# Minibinder mutations at the interface with a CopG family regulator

The target was a CopG family transcriptional regulator from Thermodesulfobacteriota.

Target sequence: MASFYGVIHKTEDSDYGLSFPDLPGCITAGSSLEELEVMAKEALTLHLEGMAEDCETIPEPSNYKTIARKHEHDFDFFGITLITIATVQKRTRVNISLAEQDLILIDTAATKLGIDRSAFLVMAGKKIALEKSITHY

Starting binder sequence: MREVRRALRHLAAEFFGRPEPDEELAEEFLDAIEEIRREIEDREARDLIAELIDYYGKLVRRFFERRRRGASRAAFFSAMARVYLEAMRALR

Modelled complex:
Amino acid sequence: MASFYGVIHKTEDSDYGLSFPDLPGCITAGSSLEELEVMAKEALTLHLEGMAEDCETIPEPSNYKTIARKHEHDFDFFGITLITIATVQKRTRVNISLAEQDLILIDTAATKLGIDRSAFLVMAGKKIALEKSITHY
Amino acid sequence: MREVRRALRHLAAEFFGRPEPDEELAEEFLDAIEEIRREIEDREARDLIAELIDYYGKLVRRFFERRRRGASRAAFFSAMARVYLEAMRALR
Repeated sequence: MASFYGVIHKTEDSDYGLSFPDLPGCITAGSSLEELEVMAKEALTLHLEGMAEDCETIPEPSNYKTIARKHEHDFDFFGITLITIATVQKRTRVNISLAEQDLILIDTAATKLGIDRSAFLVMAGKKIALEKSITHY
Repeated sequence: MREVRRALRHLAAEFFGRPEPDEELAEEFLDAIEEIRREIEDREARDLIAELIDYYGKLVRRFFERRRRGASRAAFFSAMARVYLEAMRALR
């Protein structure tokens, strides 16, 4: 799941406009709030897909307070909404070379956990990567 | 298609990243989309984008002609956002 805040702008003689402050150029519009939501999800999807295709780093979403402080005093400010899309993670194949004994250990552990080899490796790598520092044992 | 979508996305980021877009910048944006359209090999996509450029270019021009009430940034952005999104859909 990916979620970004959208800032909505509106005047008497305009459609609803929405922009994503964290994603410059990711914009859309709608003639109603219902249409705007549909269009915003599509715009966000297309934008994130394009960034991924171009190997661009997707920025960390700003929180509500940060977005609100920047935009709530705009003359045409209408509101802020959270846009959430479902993302399907792209799988990439890699080749790795392992000592046979290490592979047996990994596969044995994966089987005990009821997951496949790839899932085990991802889980273990994420666990280590989330530590603030690496400790020798 | 990938190269065309990338160029359009980066152009939109530059255009909508400015605090004070104006009619000249809007025309530059539409002209850049037209240059991209000319490089598209798929005839149906070229024709669709040409129709979108013409339609939304007229909308943008009309908004700026009627901009006496602070030529609403919302009205300008919404018109240009529709051109952008329709182009991105056509290039999917």

All structures and binding outcomes described here were computed by a prediction model, not measured.

## Helices 1 and 4

The first candidate put glycine in place of binder Ala13, which rested on target Pro24, and histidine in place of Tyr84, which grazed target Gly25, Ile27 and His47. Predicted binding was far stronger than for the starting design, and this became the parent. His84 hydrogen-bonded to the target's Gly25 backbone and lay against Ile27, while binder Phe77 gained contacts with target Gly17, Leu18 and Ile27. Two smaller residues may have let the helices settle closer, though neither was tested alone.

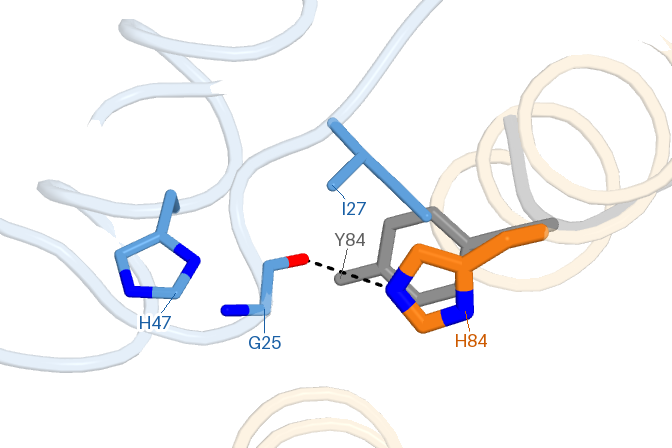
Histidine in place of Tyr84 near target Gly25, Ile27 and His47, with the old side chain gray, the new one orange and target residues blue. In every panel, a dashed line is a polar contact in that particular model; the discussion ignores those that don't recur across predictions.

Next, valine replaced Arg9, leucine Ala74 and glycine Ser78. Arg9 had spanned target His47, Gly50 and Met51 and paired with Asp54 and Glu56; Ala74 had touched target Lys10 and Asp76, and Ser78 target Asp15. The set was likely neutral for binding, and the parent stayed. Val9 lost both salt bridges, but Leu74's wider contact and new salt bridges from binder Arg5 and Arg6 may have compensated.

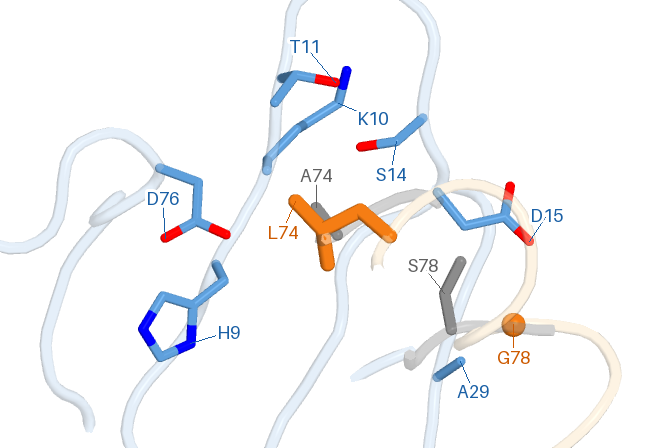
Leucine in place of Ala74 and glycine in place of Ser78, near target His9, Lys10, Thr11 and Asp15.

Alanine in place of Arg5, a partner of target Glu53 and Asp54, was combined with leucine for Gly13, beside target Pro24 and Gly25, and threonine for Ser78, on target Asp15. Predicted affinity came out far behind the parent's. The model could not place this binder reliably; lost charge pairing or crowding at position 13 may have been responsible.

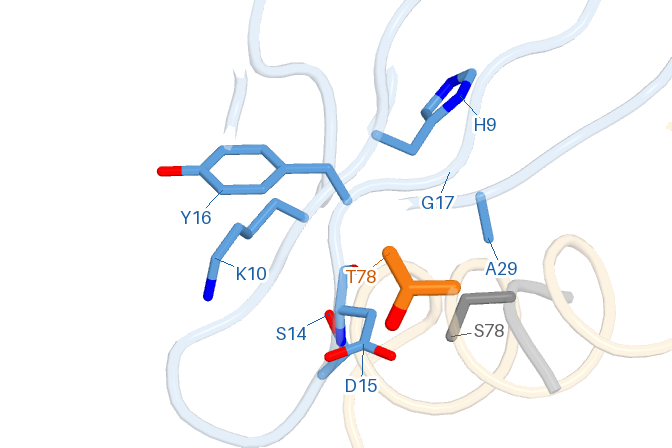
Threonine in place of Ser78, overlaid on the parent's pose near target Asp15, Tyr16 and Ala29.

Another candidate substituted glycine for Arg2, tyrosine for Phe77 and glutamine for Arg92. The arginines had paired with target Glu53 and Glu49, respectively, and Phe77 had covered target Gly17 to Ser19 and Ile27. In the model, the set strongly disfavored binding. No dependable complex emerged, perhaps because two salt bridges were removed and a hydroxyl entered a packed site.

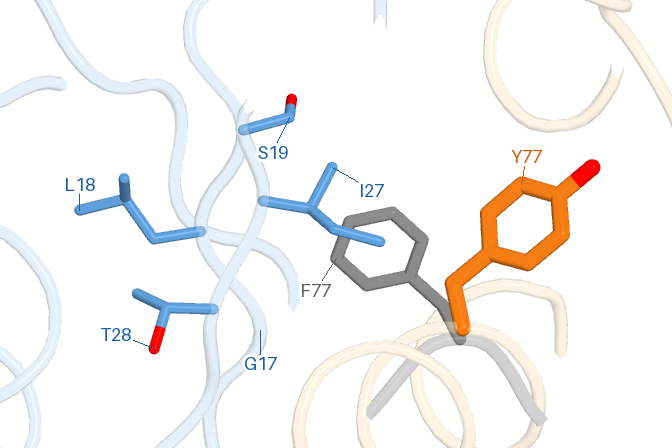
Tyrosine in place of Phe77, near target Gly17, Leu18, Ser19 and Ile27.

Tyrosine was introduced alone in place of Leu85, which lay against target Met39 and Ala43. It likely made a looser binder than the parent. Tyr85 touched more residues and hydrogen-bonded to target Glu42, but binder Arg89 lost its salt bridge to that glutamate, suggesting an unfavorable trade.

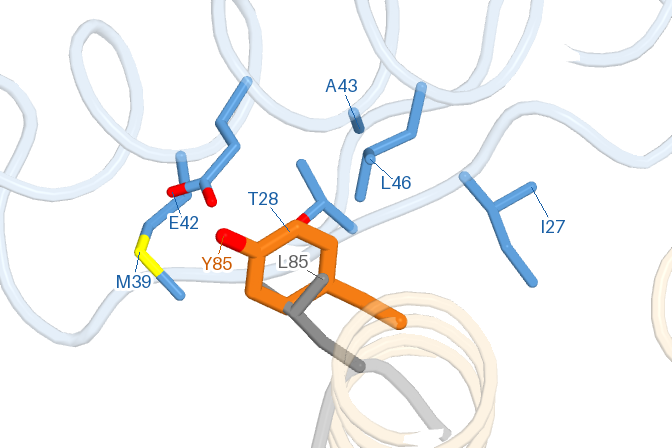
Tyrosine in place of Leu85, near target Met39, Glu42, Ala43 and Leu46.

Asparagine in place of Arg9, the partner of target Asp54 and Glu56, accompanied tyrosine in place of Ala81, which sat on target Ile27 and Thr28. Modelled binding was far weaker than the parent's, with no trustworthy placement. Asparagine could not form salt bridges, and a ring may not have fitted the alanine's space.

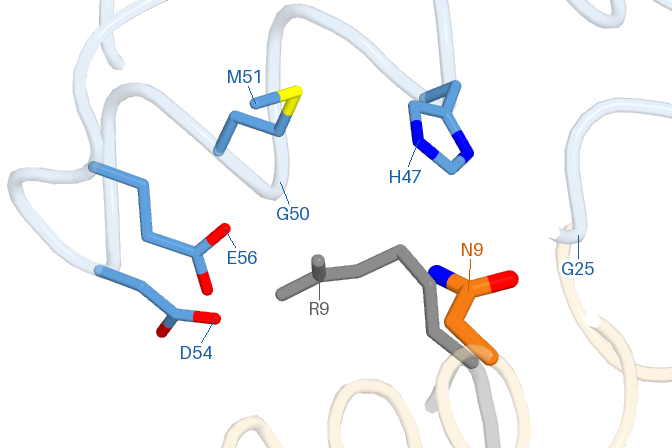
Asparagine in place of Arg9, near target His47, Met51, Asp54 and Glu56.

Glutamine then replaced Arg6, histidine Phe16 and tryptophan Arg82. Arg6 had paired with target Glu56, Phe16 had rested on target Ile27, and Arg82 had bridged target Asp15 and Glu35. The combination was likely very detrimental to binding. Gln6 and Trp82 offered hydrogen bonds where salt bridges had been, and His16 brought a more polar ring to Ile27. Any of these changes could have contributed.

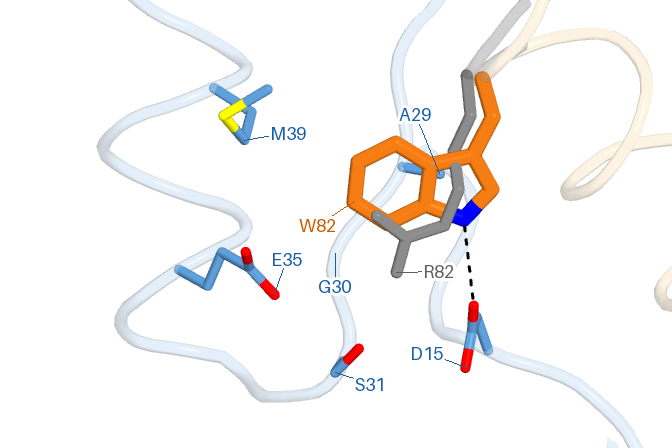
Tryptophan in place of Arg82, near target Asp15, Ala29, Gly30 and Glu35.

## Around target Gly25 and Thr11

One candidate carried arginine in place of Ala12, phenylalanine in place of His84 and lysine in place of Arg92. Ala12 had brushed target Gly25, His84 had bonded to that glycine's backbone, and Arg92 had met target Leu46 and Glu49. Computed affinity fell far behind the parent's, and the binder's position was uncertain. Phenylalanine could not supply the hydrogen bond, and arginine may have been too large.

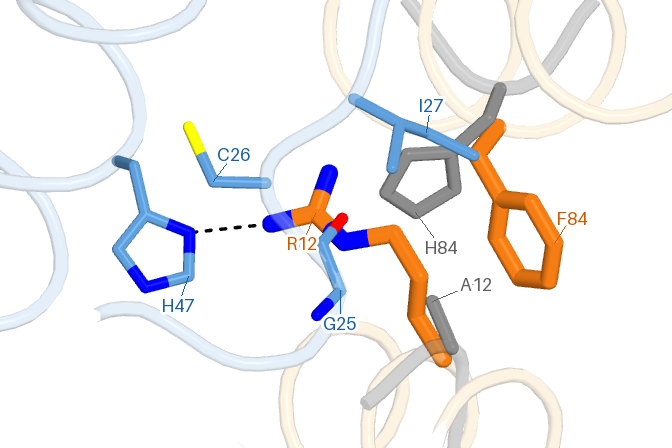
Arginine in place of Ala12 and phenylalanine in place of His84, near target Gly25, Cys26 and Ile27.

Glycine was tested in place of Ala12, at the edge of target Gly25. On its own, it was predicted to disfavor binding. The faint contact persisted, so contacts did not explain the loss; glycine may have made the helix less stable.

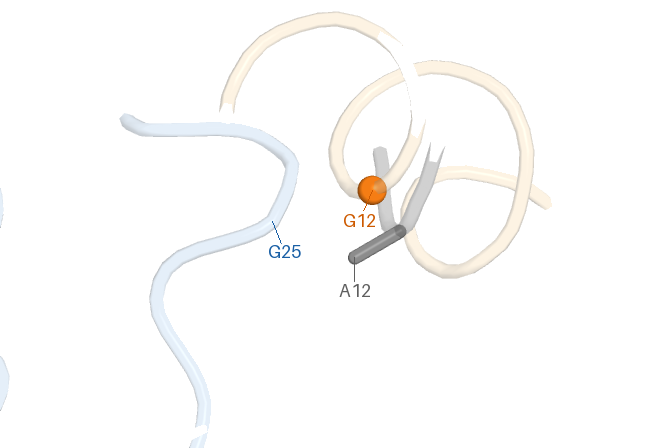
Glycine in place of Ala12, near target Gly25.

Threonine was placed at binder loop residue Ser72, which hydrogen-bonded to target Thr11. It likely made the binder neither tighter nor looser, and was not kept. Thr72 preserved the bond, and its extra methyl apparently added little.

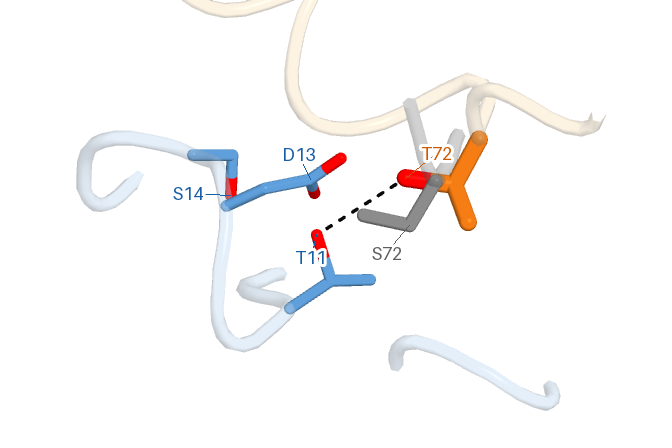
Threonine in place of Ser72, near target Thr11, Asp13 and Ser14.

Lysine was tried in place of Ala12, next to target Gly25. Predicted binding was far weaker than for the parent, and no reliable arrangement was found. Together with the arginine candidate, this suggested that the site could not accept a long, charged side chain.

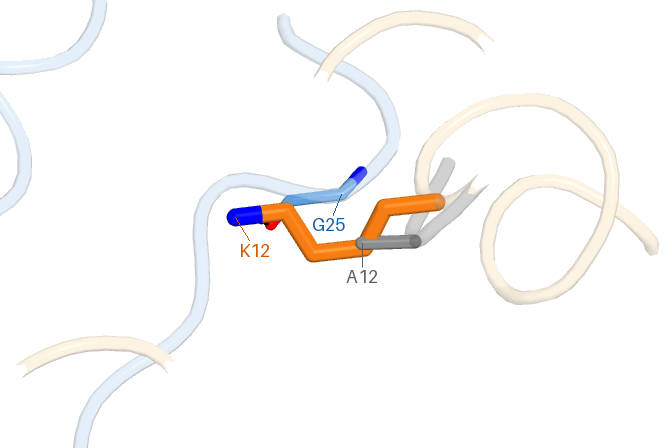
Lysine in place of Ala12, near target Gly25.

## Helix 4 and the target's strands

Valine replaced Phe77, which covered target Gly17 to Ser19 and Ile27, and lysine replaced Ser78, on target Asp15. The pair was likely highly detrimental to binding. Lys78 spread along the target's surface, but Val77 made no lasting contact, and hydrogen bonds from binder Ser72 and His84 disappeared. Valine may have been too short, or lysine may have shifted the helix.

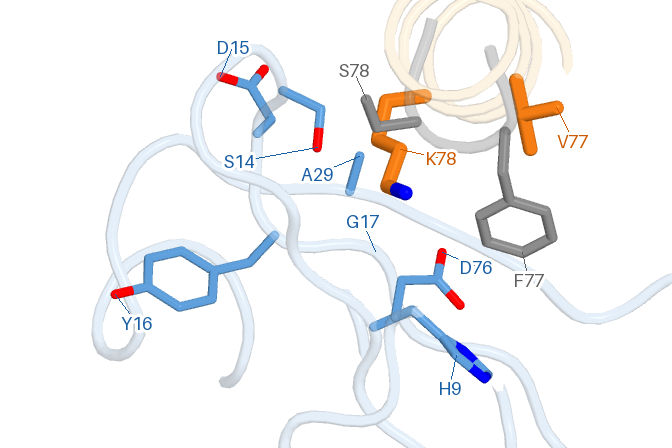
Lysine in place of Ser78 and valine in place of Phe77, near target Asp15, Tyr16 and Gly17.

The next candidate had phenylalanine for Arg73, which skimmed target Asp76; leucine for Phe77, over target Gly17 and its neighbors; and methionine for Leu85, on target Met39 and Ala43. Its predicted affinity came out ahead, making it the new parent. Phe73 and Leu77 both met target His9, the Phe73 backbone bonded to Asp76, and Met85 extended to target Thr28 and Glu42. This packing apparently outweighed losing binder Ser72's bond to target Thr11 and Arg82's salt bridge to Glu35, but no single mutation could be credited.

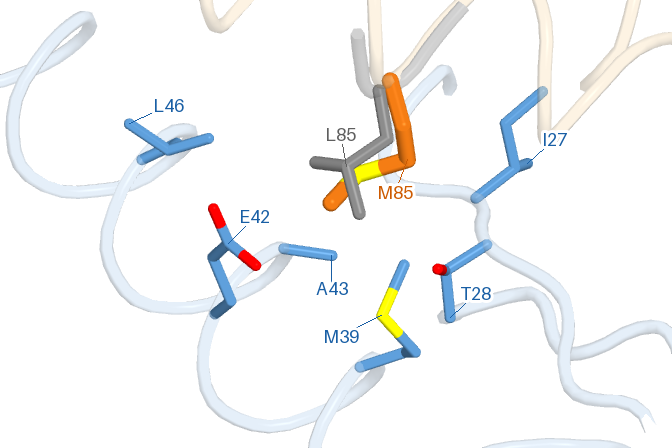
Methionine in place of Leu85, near target Thr28, Met39, Glu42 and Ala43.

On this parent, threonine replaced both Arg62, which had no persistent target contact, and Ser72, now bonded to target Asp76, while valine replaced Ser78, on target Asp15. The set appeared binding-neutral in the model and was not kept. Val78 added contacts with target Tyr16 and Ala29, whereas Thr72 lost the Asp76 bond and touched Thr11, so the effects may have cancelled.

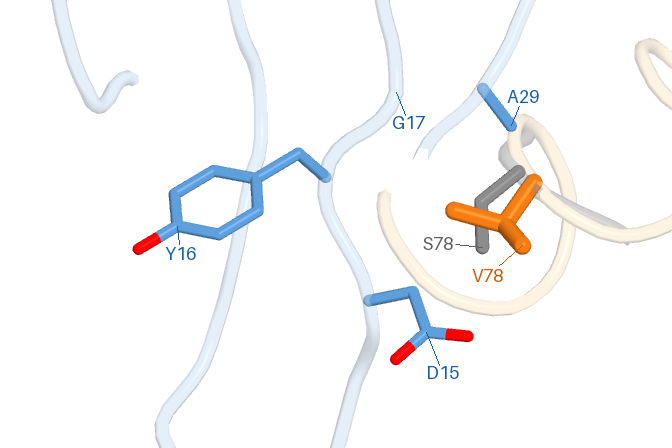
Valine in place of Ser78, near target Asp15, Tyr16 and Ala29.

## Helix 1 and the acidic patch

Aspartate in place of Arg6, which contacted target Asp54 and Glu56, was paired with tyrosine in place of binder Gly17, just touching target Pro24. This likely made a looser binder than the parent. Tyr17 made extensive contacts, including hydrogen bonds to the backbone of target Phe20, Leu23 and Cys26. Asp6, however, faced two negative charges, and repulsion plausibly dominated.

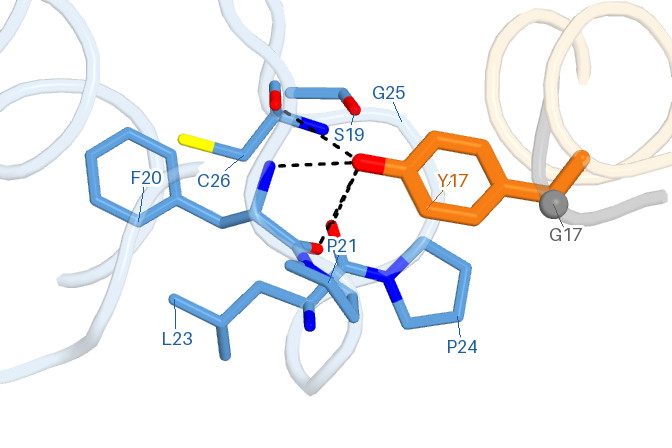
Tyrosine in place of binder Gly17, near target Phe20, Leu23, Pro24 and Cys26.

Methionine was put in place of Arg9, which lay on target His47 and Met51 and bonded to the Gly50 backbone, Asp54 and Glu56. Computed binding was weaker than the parent's. Met9 kept only the His47 contact, and binder His10 lost its bond to Glu56. New interactions elsewhere evidently did not make up for the charged group.

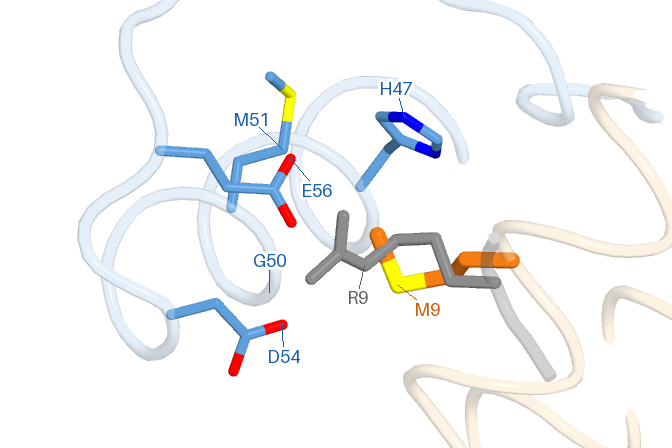
Methionine in place of Arg9, near target His47, Gly50, Asp54 and Glu56.

Glutamine replaced Glu3, which made no regular target contact, and tyrosine replaced Arg5, the partner of target Glu53. The pair was likely detrimental to binding. Tyr5 bonded to the target's Leu46 backbone and touched Gly50, while binder Arg2 paired with Glu53 and Asp54. Losing a positive charge may have mattered, although the contacts gave no clear explanation.

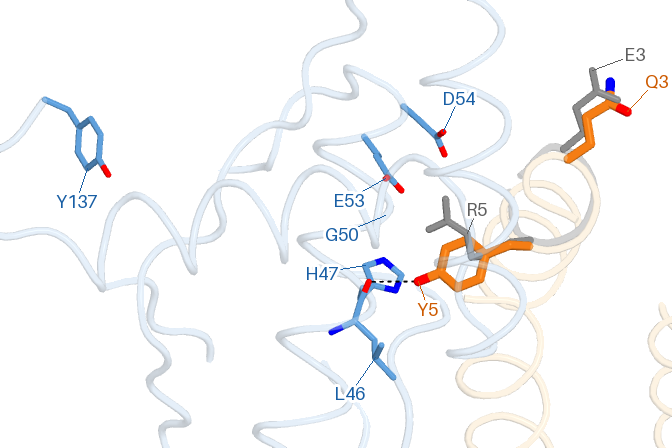
Tyrosine in place of Arg5 and glutamine in place of Glu3, with target Leu46, Gly50, Glu53 and Asp54.

## Helix 4 at target Asp15

Valine was introduced alone in place of Ser78, which touched target Asp15. Predicted affinity came out ahead of the parent's, and the mutation was kept. Val78 reached target Tyr16 and Ala29 as well, suggesting that a compact nonpolar group filled the site better. The threonines that accompanied it earlier may have masked this gain.

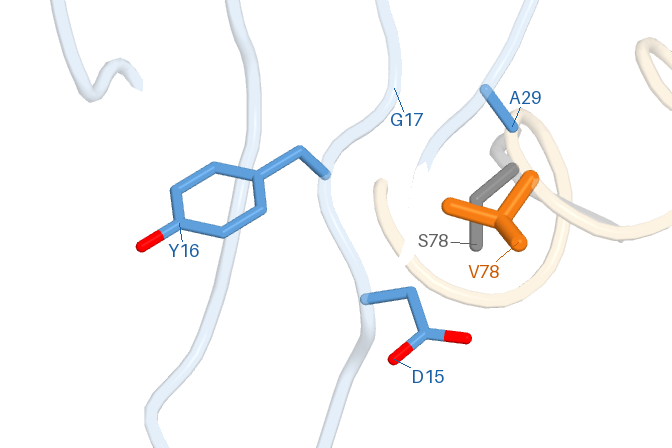
Valine in place of Ser78, beside target Asp15, Tyr16, Gly17 and Ala29.

## The interface as a whole

That candidate was the best overall, carrying Gly13, Phe73, Leu77, Val78, His84 and Met85. It was predicted to bind far better than the starting design, with a confidently modelled interface.

Final binder sequence: MREVRRALRHLAGEFFGRPEPDEELAEEFLDAIEEIRREIEDREARDLIAELIDYYGKLVRRFFERRRRGASFAAFLVAMARVHMEAMRALR

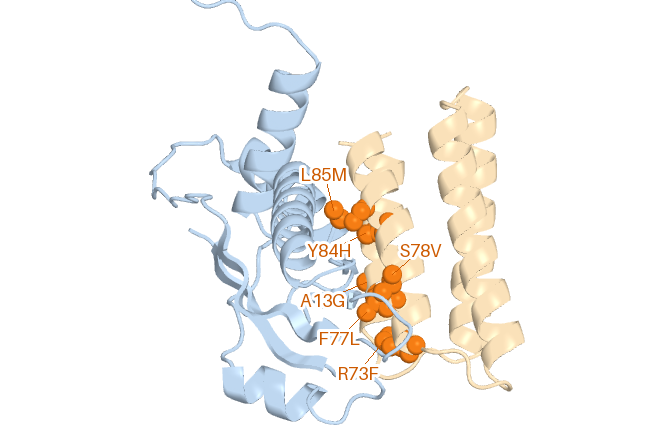
The final complex, with the target pale blue, the binder pale orange and side chains that differ from the start as orange spheres.

The predictions favored positive charge facing the target's acidic residues. Binder Arg2, Arg5, Arg6 and Arg9 faced the patch of Glu53, Asp54 and Glu56, while Arg82, Arg89 and Arg92 paired with Asp15, Glu42 and Glu49. Among these, only Arg9 was tested alone.

They also favored closely fitted nonpolar packing along helix 4: Phe73 and Leu77 at target His9, Val78 at Tyr16 and Ala29, Ala81 at Ile27, and Met85 at Thr28 and Ala43. Near target Gly25, the preferred binder had alanine at 12, glycine at 13 and a hydrogen-bonding histidine at 84.

Single mutations argued against glycine or lysine at binder position 12, tyrosine at 85 and methionine at 9. Combined mutations cautioned, less firmly, against bulk at 13 or 81 and negative charge at 6. Added contacts did not reliably improve predicted binding when they came at the cost of charge pairing.